The target is a PemK family protein from Pseudomonadota.

Target sequence: MIPLVPGDIWCHHAYYRDAQNNCRRKYLLVLSDVPGSGDGLVAVFTTKSNGLNTNPPCSLGNPREGYYVGVPGGVLTQESWVAFDSLDFLDEIEVNSLVKVSRTIPTPLLCRVLRCLLQSSDITNLQARHIGNTVARLGCP

Starting minibinder sequence: SEQELREFIEFLVETLDGEGLIFEGEDLDAARQFIRENIRIIKHMNKRQLLALIKKFALESLGIDYN

Here is the predicted structure of the unmutated complex.
């Protein structure tokens, strides 16, 4: 079992199936572990802005919410946003099927993402609880 | 667990406080109990929905109008 470290980036090779029934991969940002389990709270990177800004990087309200993280590097070669409408709890079985990539979101940037995310209207109170725990454990300003 | 539930309720109270919905004394105890009774629904709400629910509770049960 791979430890769930906030800021790590994982690949989900079969995130969804397209209209031709082909598996499509997505890259996931770890936002939090779930204490007492192997579950994790994640968000999806998107390369489609769809109304998301680059400056300021925190986009809240309409039409879409997210955080601009630039070009993360490694296999993530395009300008990317963390999509706030994509948060999901993955159970331990699904987490164990993921492949960790070498690139991470550095803690200072992660803290900015999490702070922006806590202002979002797209997340649930339970998701916000876990994000707040990560903010506290990281000592985010 | 009961400890986790208490901590989650306090997180929600802090969230409400940060949005200007401040409860004190007996009103705070009532708000905590309302949140506890409805936690299964509240945990899946977003913040906007939580605020609307708590404003309604405050007005109808405590006579407090936050807007």
């Amino acid at each position: 079992m791979i430890p769930l470290v906030p800021g790590d980036i994982w690949c989900h090779h079969a995130y969804y199936r397209d209209a031709q029934n082909n598996c499509r991969r997505k890259y996931l940002l770890v936002l939090s572990d779930v204490p007492g389990s192997g579950d994790g709270l994640v968000a999806v990177f998107t390369t489609k802005s769809n109304g998301l800004n680059t400056n300021p990087p925190c986009s809240l309200g309409n039409p879409r919410e997210g955080y601009y993280v630039g070009v993360p590097g490694g296999v993530l070669t395009q300008e990317s946003w963390v999509a706030f409408d994509s948060l999901d709890f993955l159970d331990e079985i699904e987490v164990n099927s993921l492949v960790k990539v070498s690139r991470t979101i550095p803690t200072p940037l992660l803290c900015r993402v999490l702070r922006c995310l806590l202002q979002s209207s797209d997340i649930t109170n339970l998701q916000a609880r876990h994000i707040g725990n990560t903010v506290a454990r990281l000592g985010c300003p | 667990s009961e400890q986790e539930l208490r901590e989650f309720i306090e997180f929600l109270v802090e969230t409400l406080d940060g949005e200007g919905l401040i409860f004190e004394g007996e009103d705070l105890d009532a708000a905590r109990q309302f949140i506890r009774e409805n936690i299964r629904i509240i945990k899946h709400m977003n913040k906007r929905q939580l605020l609307a629910l708590i404003k309604k509770f405050a007005l109808e049960s405590l006579g407090i109008d936050y807007n």

All structures and outcomes here are computed, not measured in experiments.

The first mutant carries Q49E, in the binder's third helix, where Q49 has no lasting contact with the target. The change is predicted to preserve affinity. E49 makes no steady contact either, which probably explains why the added charge matters so little. The starting design remains the baseline, the best design so far.

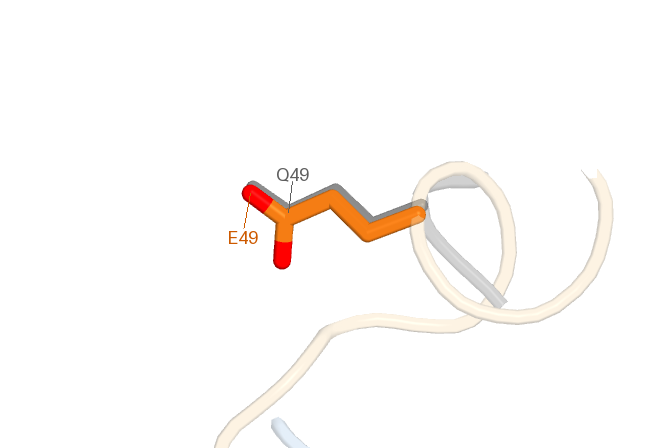
Binder change Q49E, with the old side chain gray and the new one orange; target residues, blue in close-ups, are too distant to appear here. Only one of the repeated predictions is pictured each time, with dashes for its possible hydrogen bonds; a bond that most other predictions lack is treated as absent in the text.

The next mutant combines T15I, D27E and S61V, one per helix, at positions that do not engage the target. Afterwards, the binder is expected to hold on more loosely than the baseline does. I15 only grazes target N125, while binder L50 stops packing against it. That loss may matter, but no single change can be blamed, and all three are dropped.

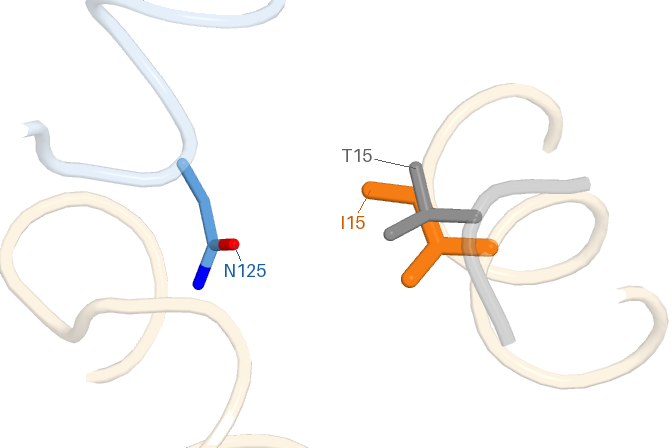
Binder change T15I beside target N125.

F8Y adds a hydroxyl to a first-helix ring that rests against target N125, L126 and R129. This should make predicted binding far weaker. The mutant cannot be placed reliably on the target and is discarded. Possibly the site has no room or hydrogen-bond partner for the hydroxyl.

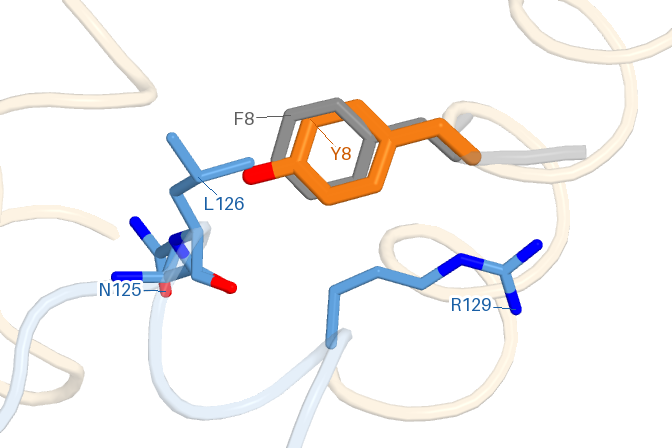
Binder change F8Y, overlaid on the earlier design's pose, with target N125, L126 and R129.

L50F replaces a third-helix leucine that packs against target N125. It leaves the design a stronger binder in the model. F50 meets the same residue, and its broad ring plausibly covers the asparagine more fully. L50F joins the baseline.

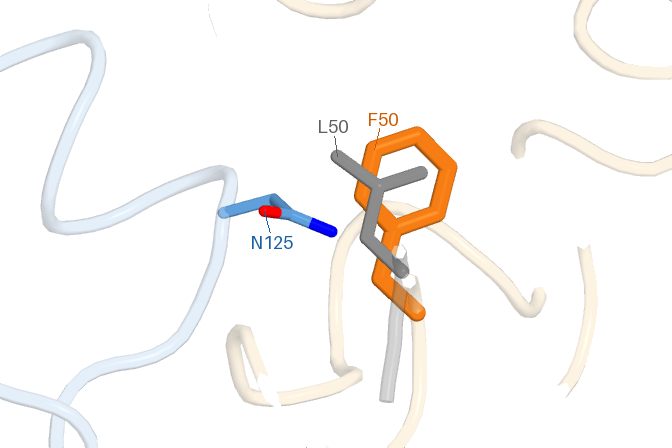
Binder change L50F beside target N125.

N46S shortens a loop residue that hydrogen-bonds to the backbone of target S121. This mutant is predicted to enhance affinity. S46 now lies against target D122, while binder K47 gains packing with target S121 and backbone-to-backbone hydrogen bonds with S121 and I123. The smaller side chain may let the two main chains settle together. N46S is kept.

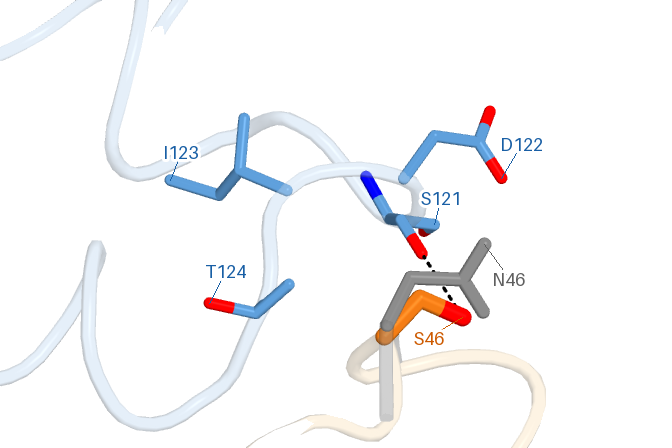
Binder change N46S with target S121, D122, I123 and T124.

In this baseline, binder R48 packs against target S121, pairs with its backbone and forms a salt bridge with target D122. After R48G, the modelled binder grips more loosely. G48 has no stable contact, binder S46 lets go of D122, and binder K47 lets go of S121. Glycine removes the charge pairing and may also loosen the start of the third helix, so R48 stays.

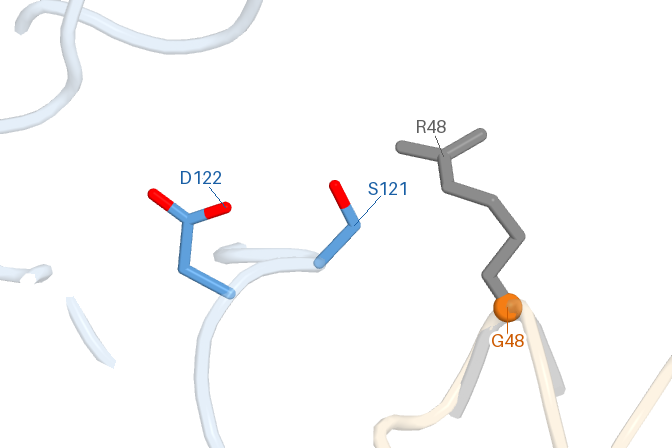
Binder change R48G with target S121 and D122.

E7S, L12N and R48Q come together. Binder E7 forms a salt bridge with target R129, L12 touches target N125, and R48 engages target S121 and D122. Adding these changes is expected to weaken binding greatly. No dependable bound arrangement emerges, and none is kept. Lost charge pairing and new polarity at position 12 could each contribute.

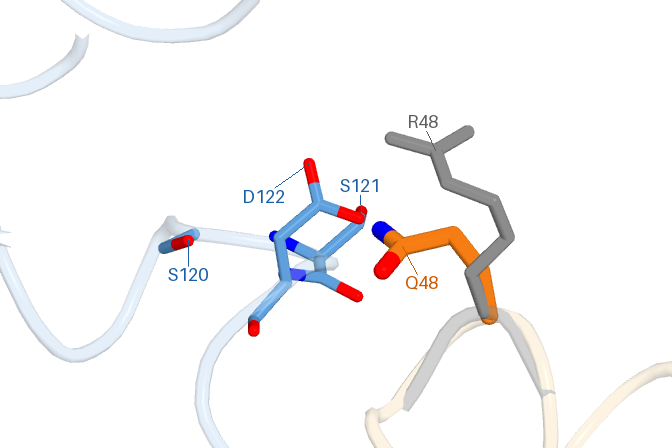
Binder change R48Q, overlaid on the earlier design's pose, with target S120, S121 and D122.

Another mutant combines F8I, M45H and F50H. All three original residues meet target N125, M45 through backbone hydrogen bonds, and F8 also touches target L126 and R129. The combination leaves a far weaker predicted binder and is set aside. Its placement on the target is uncertain. Reshaping so much around N125 may spoil the fit, though the individual effects cannot be separated.

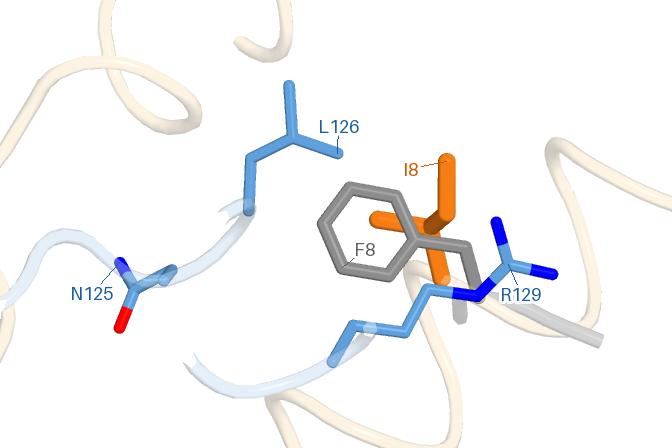
Binder change F8I with target N125, L126 and R129.

L12R puts a long, charged side chain where leucine packs against target N125. The change is computed to lower affinity sharply, and no trustworthy complex is found. Arginine probably suits this compact, nonpolar position poorly, since burying a charge is costly. L12 stays.

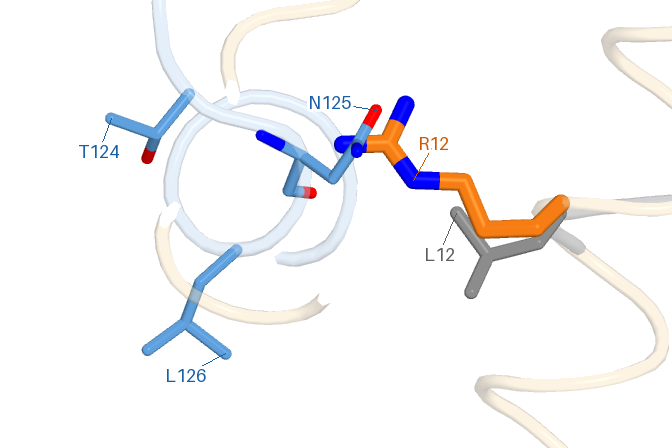
Binder change L12R, overlaid on the earlier design's pose, with target T124, N125 and L126.

Next come R6K, I35M and S46T. Of the old residues, only S46 steadily touches the target, at D122. With these changes, the binder is predicted to hold on more tightly than the baseline. T46 packs against both target D122 and I123, while K6 and M35 remain outside the interface. Threonine's extra methyl group is a plausible cause, although it is not tested alone. All three enter the baseline.

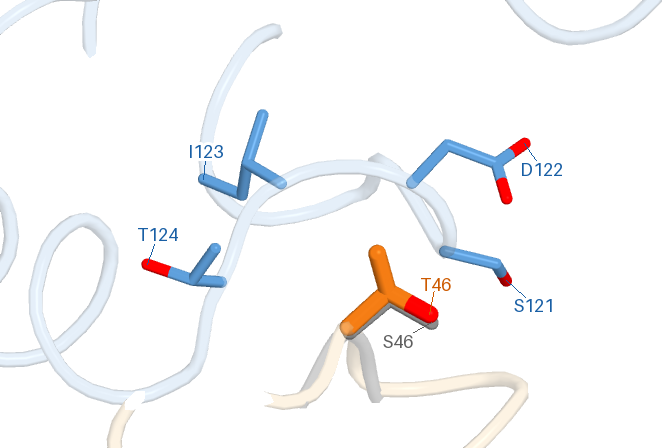
Binder change S46T with target S121, D122, I123 and T124.

K55R exchanges positive residues at a third-helix position with no regular target contact. It should make no appreciable difference to predicted binding. R55 likewise finds no partner on the target, and the baseline keeps K55.

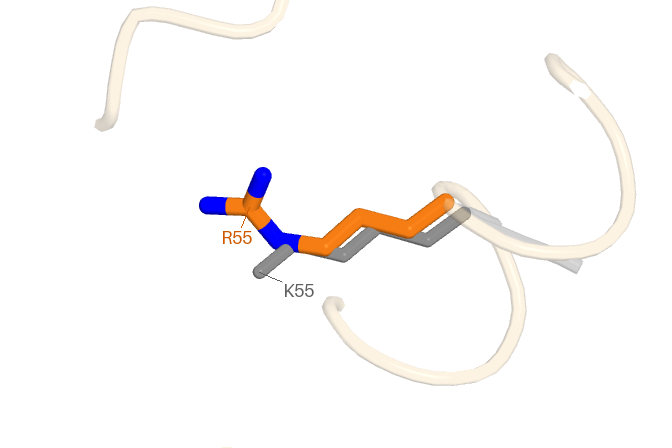
Binder change K55R, with no target residue near enough to show.

T46N restores the original asparagine where threonine rests against target D122 and I123. It leaves the design a much weaker binder in the model. N46 packs against target S121 and D122, but backbone hydrogen bonds vanish between binder K47 and target I123, and between binder R48 and target S121. As with N46S, the inference is that a compact residue here helps its neighbors pair with the target. T46 stays.

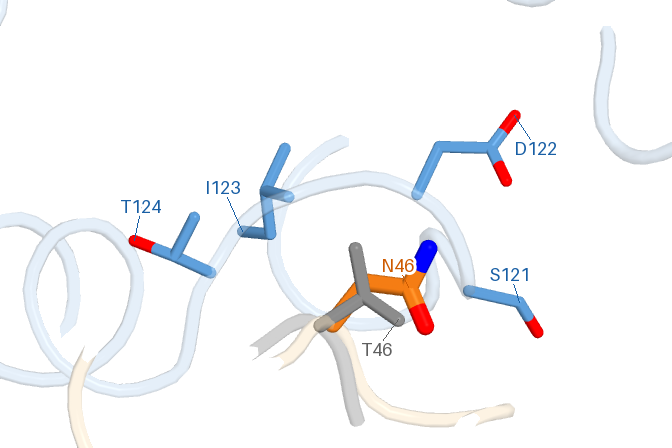
Binder change T46N with target S121, D122, I123 and T124.

K47N alters the lysine that packs against target S121 and bonds to the backbones of S121 and I123. This mutant is predicted to lower affinity greatly and is dropped. N47 still touches S121 but loses those bonds, and binder R48 stops packing there. A side chain can evidently influence main-chain bonding, perhaps by shifting the start of the helix.

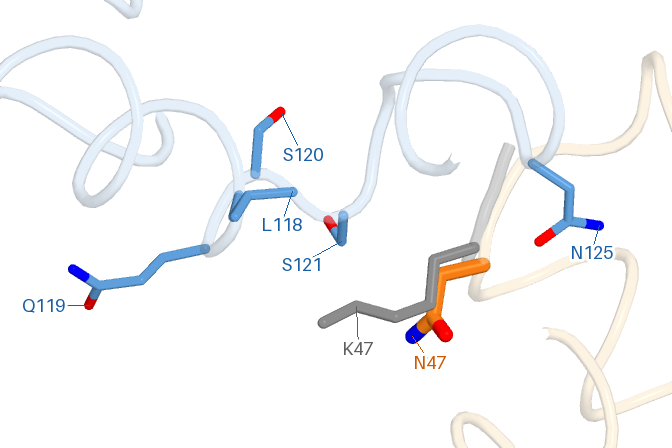
Binder change K47N with target L118, Q119, S120, S121 and N125.

F8H puts a smaller, more polar ring where phenylalanine meets target N125, L126 and R129. Afterwards, the binder's computed hold is far looser than the baseline's. H8 retains L126 and R129 but loses N125. Together with F8Y, this suggests that both the size and the nonpolar character of phenylalanine matter. F8 stays.

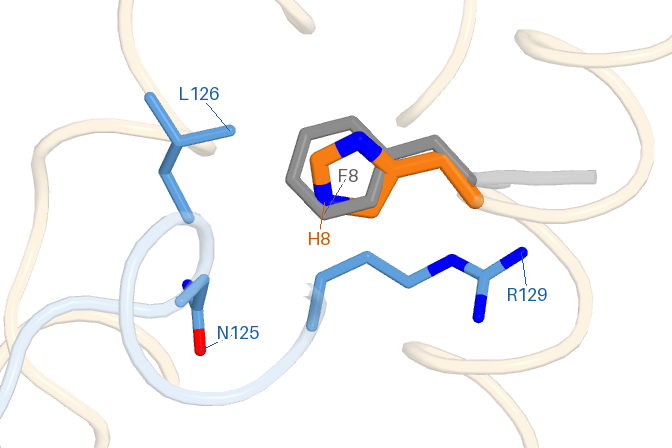
Binder change F8H with target N125, L126 and R129.

E7D, L12Q and K47M alter, respectively, the salt bridge partner of target R129, a leucine against target N125, and the lysine paired with target S121 and I123. Together they should make modelled binding much weaker. Q12 hydrogen-bonds to N125, and M47 keeps the backbone bonds while extending its packing to target I123, N125 and A128. However, the shorter D7 scarcely reaches R129, binder I42 and M45 lose hydrogen bonding from their backbones to N125, and binder T46 leaves I123. The losses seem to outweigh the gains, whichever change causes them, and the baseline stands.

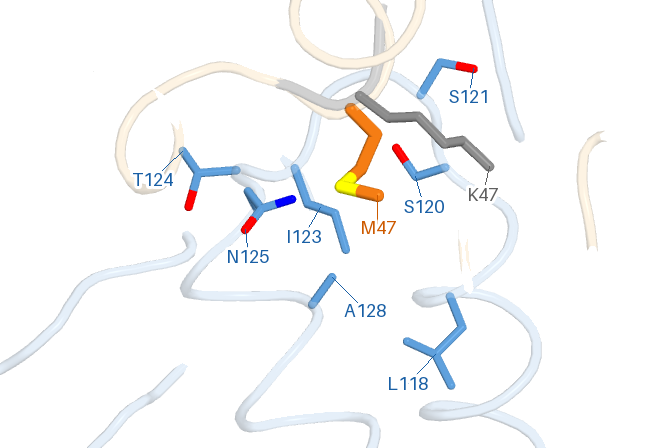
Binder change K47M with target residues including S121, I123, N125 and A128.

F50Y adds a hydroxyl to the third-helix ring lying against target N125. It leaves about as good a predicted binder. Y50 maintains that packing, suggesting that this position, unlike position 8, can accommodate the hydroxyl. The baseline keeps F50.

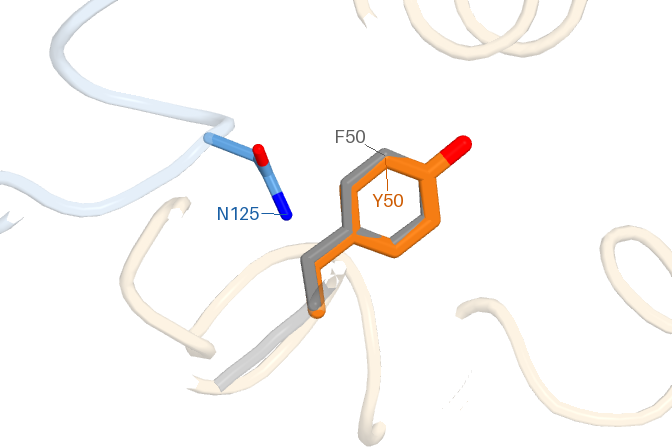
Binder change F50Y beside target N125.

The best design overall carries R6K, I35M, N46T and L50F relative to the start. It is predicted to bind far better than the starting design, with a confidently modelled interface.

Final sequence: SEQELKEFIEFLVETLDGEGLIFEGEDLDAARQFMRENIRIIKHMTKRQFLALIKKFALESLGIDYN

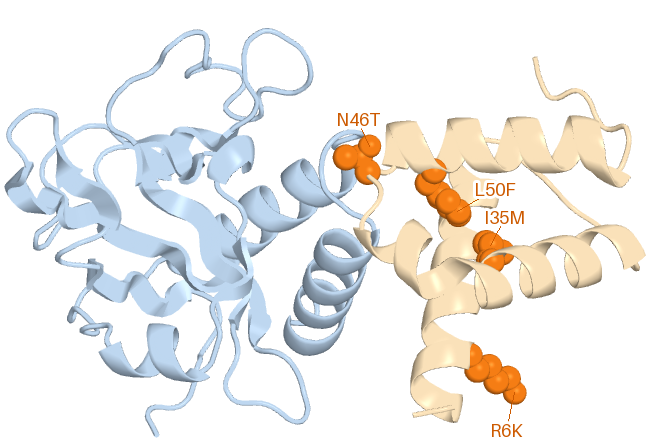
The final complex, with the target pale blue, the binder pale orange and side chains that differ from the start as orange spheres.

The predictions favor a binder that surrounds target N125 and pairs with the backbone of the preceding loop. Binder F8, L12 and F50 pack around N125, while the backbones of I42 and M45 hydrogen-bond to it. Position 8 does best with phenylalanine, 12 with leucine, and 50 with phenylalanine or tyrosine. Binder F11 rests against target A128 and R129, and K43 bonds to the backbone of target L126, though neither is varied.

Along target S121 to I123, the models favor a compact threonine or serine at binder position 46, followed by K47 and R48, whose backbones bond to the loop. Complementary charges flank the site, with binder E7 meeting target R129 and binder R48 meeting target D122. The predictions argue against tyrosine or histidine at 8, arginine at 12, asparagine at 46 or 47, and glycine at 48. More broadly, they disfavor new side-chain contacts that come at the expense of backbone hydrogen bonds.